The most distinctive residue of this site is a tryptophan, the only one in the target, carried on a helix beside a small β-sheet. The target is the transcription elongation factor 1 homolog from Microsporidia, and the binder was an antibody Fv with a heavy chain (HC) and a light chain (LC). Nothing was measured in a laboratory: the structures were modelled, and a structure prediction model's own rating of the interface decided how each change was judged.

Target sequence: MGRKKTLRSKMKRKSAKSGLESRFNCPECSNENVVQCKVDKKINRGTAYCTVCNASFTCKINNLSQPIDVYSNWIDNLNENN

Starting binder, HC then LC: VH: QVQLVQSGAEVKKPGSSVKVSCKASGGSLNNYRISWVRQAPGQGLEWMGWILLAFGVPNYAQKFQGRVIITADESSNTAYMELNSLKSEDTAVYYCAKPPSSGTYYINIGDEMLLGIWGQGTMVTVSS VL: DIVLTQTPLSLPVSLGDQASISCRSSQSFVYRRGDSYLHWYLQKPGQSPKLLIYKASNRASGVPDRFSGSGSGTDFTLKISRVEAEDLGVYFCSQADYFTGLTFGAGTKLELK

A model of the two together, with the target as the first chain:
């Protein structure tokens, strides 16, 4: 059990949504813990959204995809287009 | 292909409200940012706001802050725009629009604000 | 707010002419990735607008190759190499921003002489 999560981790909200809800840093505005991700397995799509700057990203997912995979795809897409 | 079908024309009196619906068929709106744009007779295009349906988060043009309410209903695949305290200068065709359905890949940053698919428009006439 | 200035506001042409429409932005739109988010729409009489060009130079699906877009920073141009009757209507440039939303130019009416 050891050490508890940092202050940033304690500010995360728990959710009963599909997959693990986690907050991530925004690649557009650089604010910490402001990106939310959702997966929608009915349509095989995931969406990331920054609550501060309104930037968003949508990608194809599969039945095994988790919120972090949507975020990773967003970061990968930004690196590919640089 | 996704189609956006809007509710029918309305005639309203000054001071009243109007709520226009925008229903998608052929695909889900959930992963898109849906915009509302109006066009007064003989005039150009004016963006009113958008909603990101997946999160239910609206954003409004400054001109319409306090008068416009943009909502969505995931279960019916429908977005709504309500404009309150109508004036004669609100007489316009109101459009909903969404990013193009660029296949099954990505909607990149910036692309989520493209207006690739438009509804047929809803004429709202405000007269006494 | 961003201001988009289109010139000319009216462009009389004959079929087969080359047409050129300018859009100037009061501010440069460059996101972190360096993309220019300046877009072009065509509204034919009695129709909804349709997307023609996105990110300054990319043709939308189904748009003929006689349409081309160019420019960067604050100065952008839409060209039509040989105007056809189906090209008549009003052309709008548009710029998108995360915070302020969408801005449209006043439009350029492409019409027969």
């Amino acid at each position: 059990m050891g050490r508890k999560k940092t202050l940033r981790s304690k500010m995360k909200r728990k959710s009963a949504k599909s997959g693990l809800e986690s907050r991530f840093n925004c690649p557009e505005c650089s604010n910490e813990n402001v990106v939310q991700c959702k997966v929608d397995k009915k349509i095989n799509r995931g969406t990331a959204y920054c609550t501060v700057c309104n930037a968003s990203f949508t990608c194809k997912i599969n039945n095994l995809s988790q919120p972090i995979d949507v975020y990773s795809n967003w970061i990968d897409n930004l690196n590919e287009n640089n | 292909q996704v189609q956006l079908v809007q509710s029918g024309a309305e005639v309203k009196k000054p001071g009243s409200s109007v709520k226009v619906s925008c229903k998608a068929s052929g695909g889900s709106l959930n992963n898109y940012r849906i915009s509302w744009v109006r066009q007064a007779p003989g005039q150009g295009l004016e963006w009113m706001g958008w909603i990101l349906l997946a999160f239910g988060v609206p954003n409004y043009a400054q001109k319409f802050q306090g008068r416009v309410i943009i909502t969505a209903d995931e279960s019916s695949n429908t977005a709504y725009m309500e404009l309150n305290s109508l004036k004669s200068e609100d007489t316009a065709v109101y459009y909903c629009a969404k990013p193009p359905s660029s296949g099954t890949y990505y909607i990149n940053i910036g692309d989520e604000m493209l207006l690739g698919i438009w509804g047929q428009g809803t004429m709202v006439t405000v007269s006494s | 707010d961003i201001v988009l200035t289109q010139t000319p506001l009216s462009l009389p042409v004959s079929l087969g002419d080359q047409a050129s429409i300018s859009c100037r932005s009061s501010q440069s739109f460059v996101y972190r990735r360096g993309d220019s988010y300046l877009h072009w729409y065509l509204q034919k009489p009695g129709q909804s607008p349709k997307l023609l060009i996105y990110k300054a130079s990319n043709r939308a699906s189904g748009v003929p190759d006689r349409f081309s877009g160019s420019g960067s920073g604050t100065d952008f141009t839409l060209k039509i190499s040989r105007v056809e009757a189906e090209d008549l209507g009003v052309y709008f440039c548009s710029q998108a921003d995360y915070f302020t939303g969408l801005t449209f130019g006043a439009g350029t009416k492409l019409e027969l002489k």

Residues are numbered sequentially along each chain. The tryptophan is W74, and in the starting model HC I109 packed against it and its helix neighbour L78. The rest of the site was mixed. The strands offered nonpolar or aromatic surface (Y49, A55, F57), positive charge (K38, R45, K60) and exposed backbone around N54 to T58, while a nearby loop carried the acidic E28. HC F55 lay across Q36, C37, K38, T47 and Y49, HC R33 hydrogen-bonded to S56 and the backbone of N54, and LC R32 and Y98 covered P27, E28 and A55.

## Round 1: HC Y105V

In the third HC loop (CDR-H3), Y105 was replaced by valine. The Y105V variant probably bound as strongly as the best design so far, by prediction, and the starting design was kept. The tyrosine had made only loose contact with target R45, T58, C59 and K60. V105 instead paired backbone to backbone with K60. Such a bond does not depend on side-chain chemistry, which may be why losing the aromatic ring cost little.

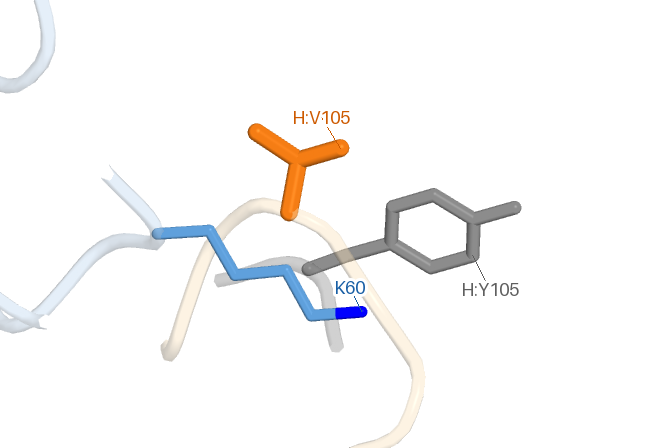
Close-up of HC Y105V, with the old side chain in gray, the new one in orange and target residue K60 in blue. Each close-up shows one of several predicted models, with close polar atoms joined by dashes; the discussion ignores those that don't recur across predictions.

## Round 2: HC T104E

The neighbouring CDR-H3 residue, T104, was changed to glutamate. In the T104E variant, the binder's predicted hold on the target was unchanged, and the starting design stayed in place. T104 had lain loosely against R45 and K60, and E104 made no steady contact at all. Opposite charge alone was apparently not enough to fix the side chain to these two basic residues.

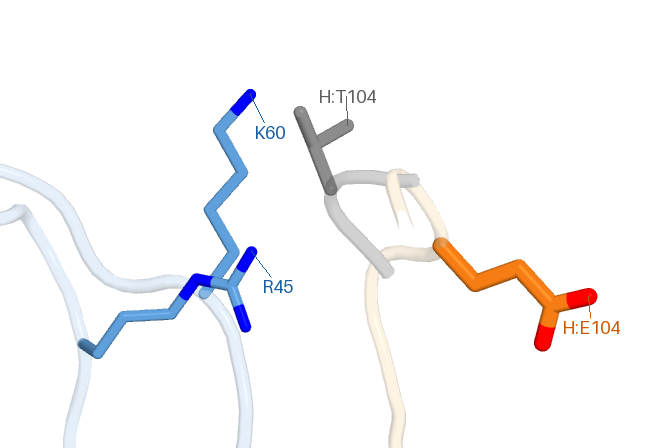
Close-up of HC T104E beside target residues R45 and K60.

## Round 3: HC Y105S

Position 105 was changed again, this time to serine. Against the target, the Y105S variant was predicted to perform on par with the best design so far, which was retained. S105 formed the same backbone pairing with K60 that valine had, while LC R32 lost its hydrogen bond to the backbone of P27. With a small polar residue and a nonpolar one both tolerated, the side chain here seemed to matter little.

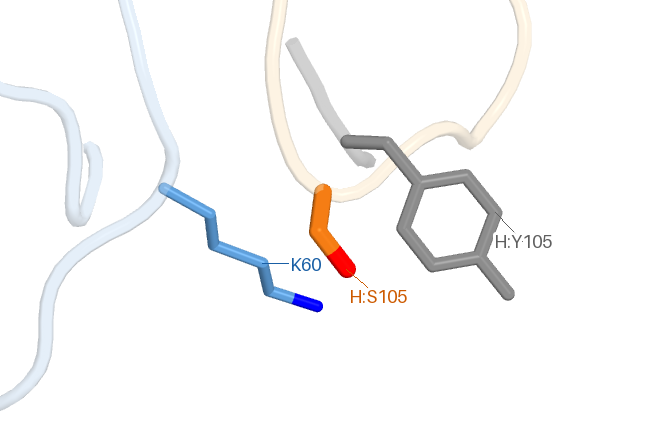
Close-up of HC Y105S beside target residue K60.

## Round 4: HC N31S with LC F99R

Two changes were made together: N31S in CDR-H1 and F99R in CDR-L3. Introduced into the binder, the pair gave a predicted affinity that was improved, and both were carried forward. N31 had packed on R45 and T58 and bonded to T58 through its backbone; S31 packed on R45 alone. F99 had packed on C53, whereas R99 touched C53 and N54 only lightly. The new contacts arose nearby: LC Y31 packed on and hydrogen-bonded to E28, and LC R32 packed on L78, although HC I109 lost its packing there. The gain may therefore have come through the neighbouring LC residues, but the two changes were not separated.

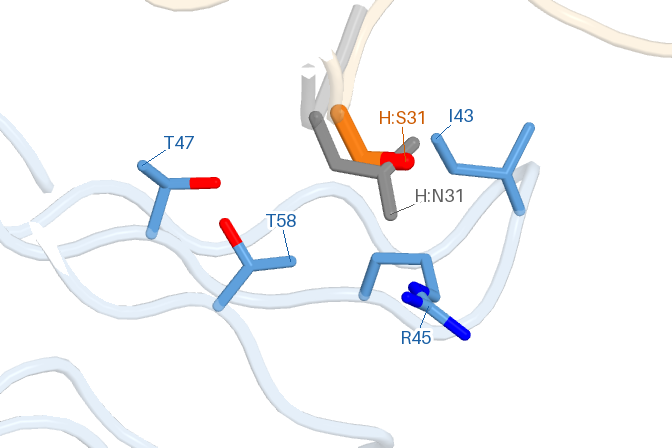
Close-up of HC N31S beside target residues I43, R45, T47 and T58.

## Round 5: HC I109S

Near the end of CDR-H3, I109 was changed to serine. The predicted affinity conferred by I109S exceeded that of the best design so far, and the change was kept. In the preceding model the isoleucine packed only on S56. S109 packed on A55, paired with S56 through the backbone and added a side-chain hydrogen bond to the backbone of S56. A small polar side chain can make that last bond and isoleucine cannot, a likely reason for the gain. HC W50 also came to pack on N54, while LC R33 lost a hydrogen bond to N77.

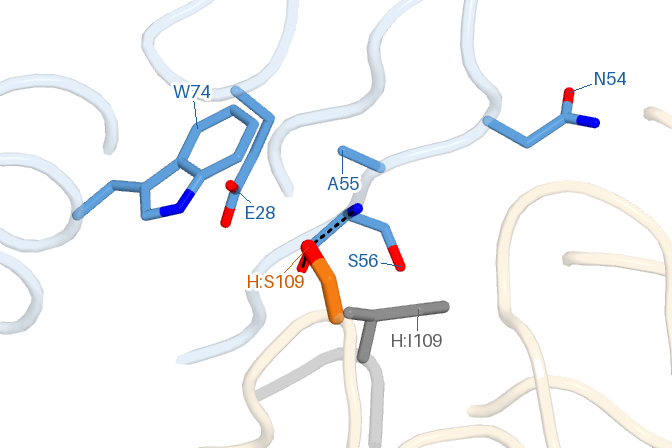
Close-up of HC I109S beside target residues E28, N54, A55, S56 and W74.

## Round 6: HC A54R and S109R with LC Y98N

This round combined A54R in CDR-H2, S109R in CDR-H3 and Y98N in CDR-L3. The triple variant probably bound far less strongly, according to the model, and was dropped. R54 kept the backbone bond to K38 and gained a side-chain bond to the backbone of V39, but lost the packing on T47. R109 had no steady contact in place of the serine's bonds to S56. N98 bonded to the backbone of C53 but gave up the tyrosine's packing on C53, N54 and A55. HC T104 and Y105 also lost their contacts with R45 and K60. Arginine may simply have been too large and charged for the place of S109, though no single change can be blamed.

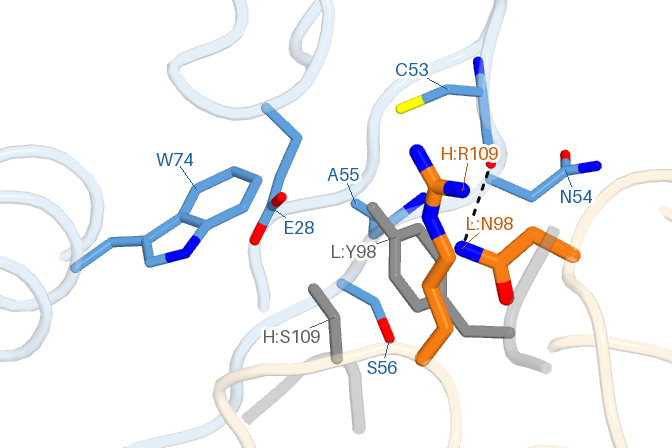
Close-up of LC Y98N and HC S109R beside target residues E28, C53, N54, A55, S56 and W74.

## Round 7: HC A54I, T104D and Y105E

Three HC changes came together: A54I in CDR-H2, with T104D and Y105E in CDR-H3. In this variant, the binder's hold on the target was predicted to be stronger, and all three were carried forward. I54 kept the backbone bond to K38 and the packing on T47, and added packing on K38. D104 retained a backbone bond to R45, and E105 kept its backbone pairing with K60 but not the tyrosine's packing. HC W50 gained packing on Y49, while S31 lost a backbone bond to T58. The larger nonpolar side chain at 54 may have helped, but the round did not isolate it.

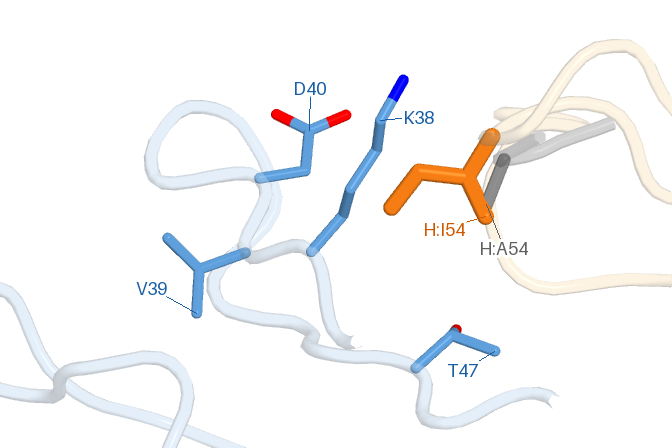
Close-up of HC A54I beside target residues K38, V39, D40 and T47.

## Round 8: HC V57I

V57, in CDR-H2, was changed to isoleucine. Against the target, the V57I variant was predicted to perform on par with the best design so far, which was left as it was. Both side chains packed on Y49. They are similar nonpolar residues, so the extra carbon apparently added nothing that counted.

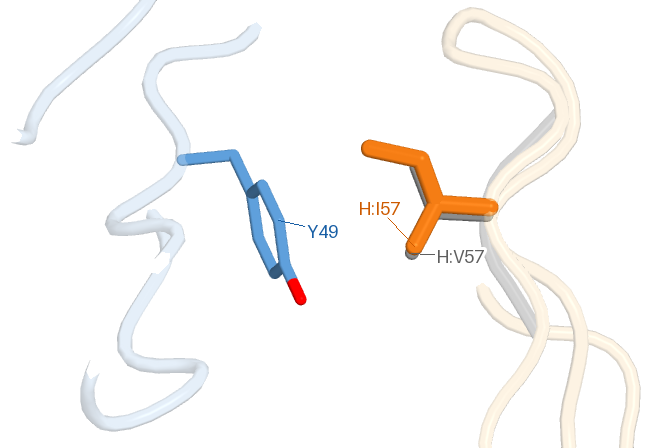
Close-up of HC V57I beside target residue Y49.

## Round 9: HC R33H and L52I with LC R32M

The changes were R33H in CDR-H1, L52I in CDR-H2 and R32M in CDR-L1. Introduced together, they gave a predicted affinity that was severely compromised, and none was kept. H33 held its bond to S56 but lost the one to the backbone of N54. I52 still packed on Y49 but no longer on T47. M32 packed on E28 and L78, yet lost the arginine's salt bridge with E28 and bond to the backbone of P27. LC Y31 let go of E28 as well. Replacing two arginines probably removed important polar anchors, but the shares of the three changes were unknown.

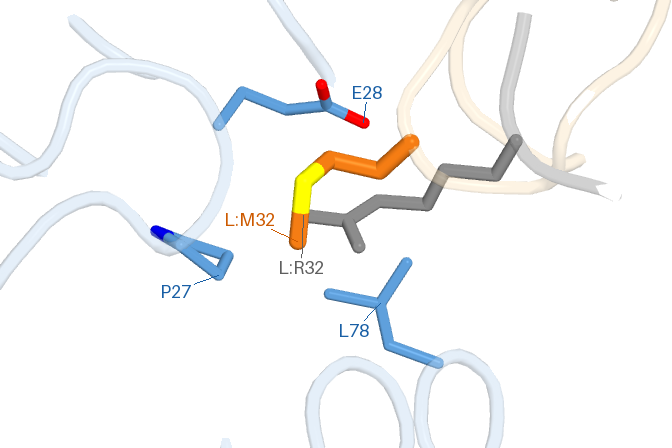
Close-up of LC R32M beside target residues P27, E28 and L78.

## Round 10: HC N108F with LC Y98A

N108F in CDR-H3 was paired with Y98A in CDR-L3. The predicted affinity conferred by the pair trailed that of the best design so far, and both were discarded. F108 packed on F57, W74, N77 and L78, where asparagine had made only loose contact. A98 packed on C53 and bonded to N54 through its backbone, but the tyrosine's packing on N54 and A55 was gone. Contacts also disappeared on the HC side: S28 with I43, S31 with R45 and L52 with T47. Those losses may have outweighed the new aromatic packing.

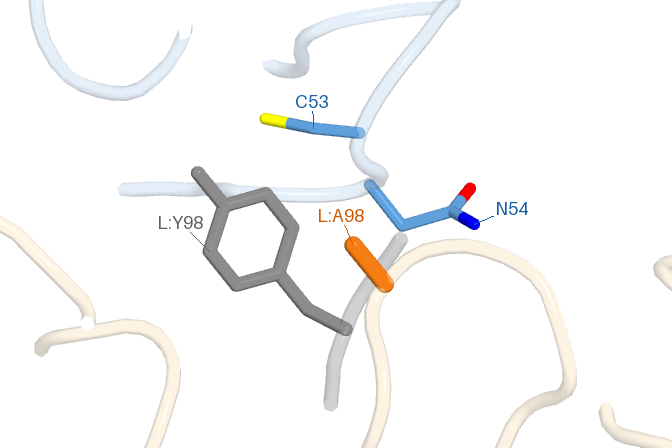
Close-up of LC Y98A beside target residues C53 and N54, with the old binder laid onto the new pose.

## Round 11: HC Y106L with LC R32H

Y106L in CDR-H3 was combined with R32H in CDR-L1. The double variant probably bound less strongly, by prediction, and was not adopted. Y106 had packed on F57, C59 and N77 and hydrogen-bonded to N77; L106 held nothing steadily. H32 still packed on E28 but lost the salt bridge with it, the bond to the backbone of P27 and the packing on L78. Weakened anchoring on both chains is a plausible cause, with the balance between them unresolved.

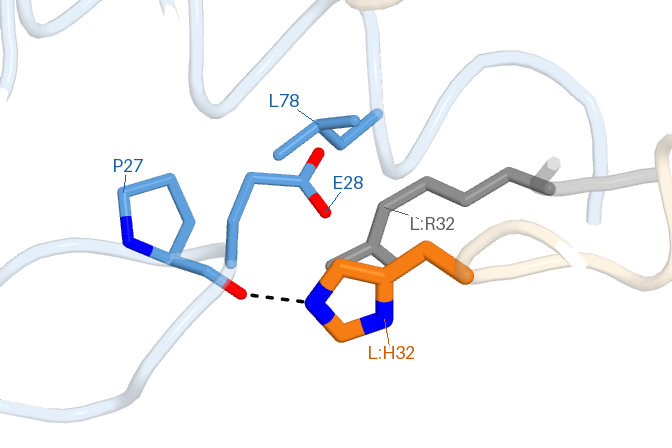
Close-up of LC R32H beside target residues P27, E28 and L78.

## Round 12: HC R33G

R33, in CDR-H1, was changed to glycine on its own. In the R33G variant, the binder's hold on the target was predicted to be far weaker, and the arginine was retained. Its hydrogen bonds to S56 and to the backbone of N54 vanished, since glycine has no side chain to make them. HC W50 lost its packing on Y49 and N54, and L52 its packing on T47. A new backbone bond from HC S102 to R45 evidently did not compensate.

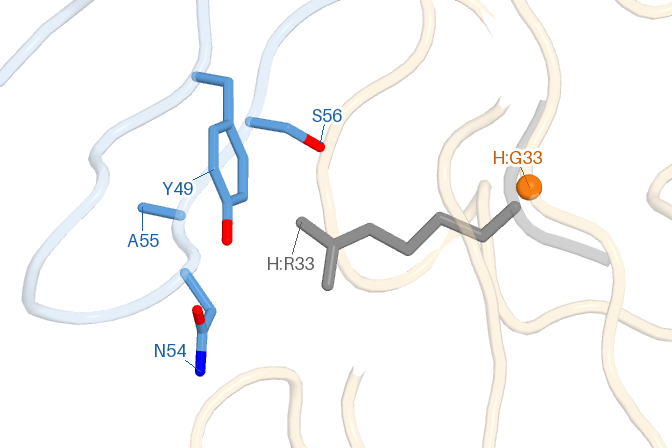
Close-up of HC R33G beside target residues Y49, N54, A55 and S56.

## Round 13: HC Y106I and N108M

Two CDR-H3 changes, Y106I and N108M, were made together. Against the target, this variant was predicted to perform on par with the best design so far, which remained unchanged. I106 kept the packing on F57 but lost C59 and N77, including the hydrogen bond. M108 packed on F57, N77 and L78. The new nonpolar packing at 108 may have offset what was lost at 106.

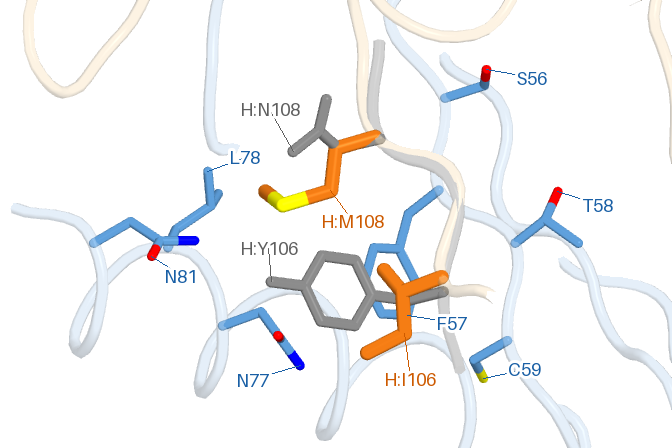
Close-up of HC Y106I and N108M beside target residues S56, F57, T58, C59, N77, L78 and N81.

## Round 14: HC N30H

N30, in CDR-H1, was changed to histidine. Introduced into the binder, N30H gave a predicted affinity that was conserved, and the asparagine stayed. H30 kept the hydrogen bond to D40 and also packed on it, while W50 lost Y49 and L52 lost T47. Both side chains are polar and can bond to an acid, which may explain the similar result.

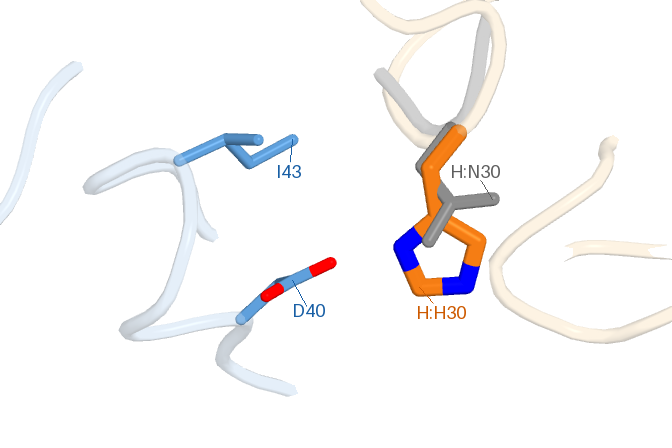
Close-up of HC N30H beside target residues D40 and I43.

## Round 15: HC D104N and E105L

D104N and E105L were introduced together in CDR-H3. The predicted affinity they conferred equalled that of the best design so far, and neither was taken up. N104 touched R45 and K60 only loosely, without the aspartate's backbone bond to R45. L105 kept the backbone pairing with K60 and packed on it. That shared pairing may be why removing both acids made little difference.

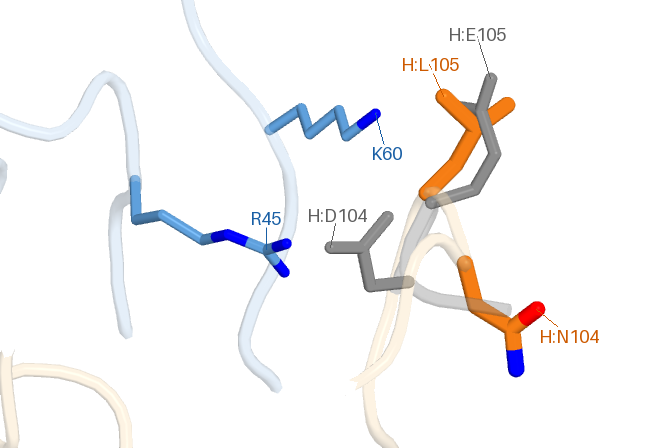
Close-up of HC E105L and D104N beside target residues R45 and K60.

## The final design

The best design overall was the one reached in round 7. It carried HC N31S, A54I, T104D, Y105E and I109S with LC F99R, and was predicted to bind far better than the starting design.

Final binder, HC then LC: VH: QVQLVQSGAEVKKPGSSVKVSCKASGGSLNSYRISWVRQAPGQGLEWMGWILLIFGVPNYAQKFQGRVIITADESSNTAYMELNSLKSEDTAVYYCAKPPSSGDEYINSGDEMLLGIWGQGTMVTVSS VL: DIVLTQTPLSLPVSLGDQASISCRSSQSFVYRRGDSYLHWYLQKPGQSPKLLIYKASNRASGVPDRFSGSGSGTDFTLKISRVEAEDLGVYFCSQADYRTGLTFGAGTKLELK

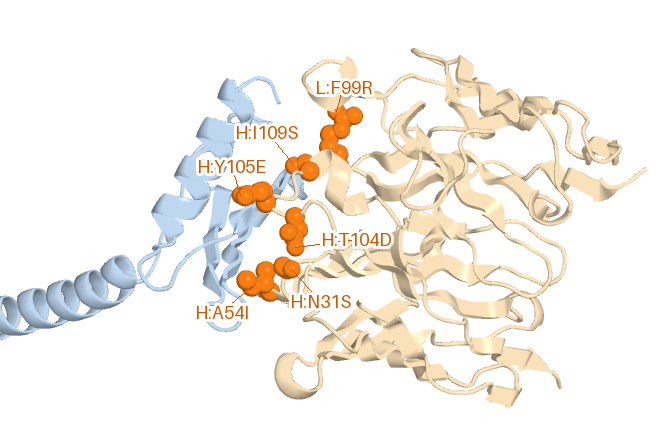
The whole final complex, with the target in pale blue, the binder in pale orange and the side chains that differ from the start as orange spheres.

## What this target wants from a binder

The predictions most clearly favored an arginine at HC 33, reaching S56 and the backbone of N54; losing it alone was severely damaging. They also favored a small polar residue at HC 109, where serine bonded to the backbone of S56. Isoleucine was worse there, and arginine appeared only in a failed combination.

Other preferences were less certain because changes came together. At HC 54, a medium-sized nonpolar side chain against K38 and T47 looked better than arginine. At LC 32, arginine suited E28, P27 and L78, and both variants lacking it fared worse. At LC 98, tyrosine covering N54 and A55 seemed worth keeping. HC Y106 appeared replaceable only when 108 supplied nonpolar packing, and a large aromatic at 108 was not a dependable gain, even with W74 in reach.

HC 104 and 105 tolerated varied side chains near R45 and K60, especially where the backbone pairing with K60 survived. HC 57 accepted either valine or isoleucine against Y49, and HC 30 either asparagine or histidine beside D40. Overall, the predictions favored securing the N54 to S56 strand and E28 with well-placed polar groups, and avoiding bulk or charge where a small residue already fitted.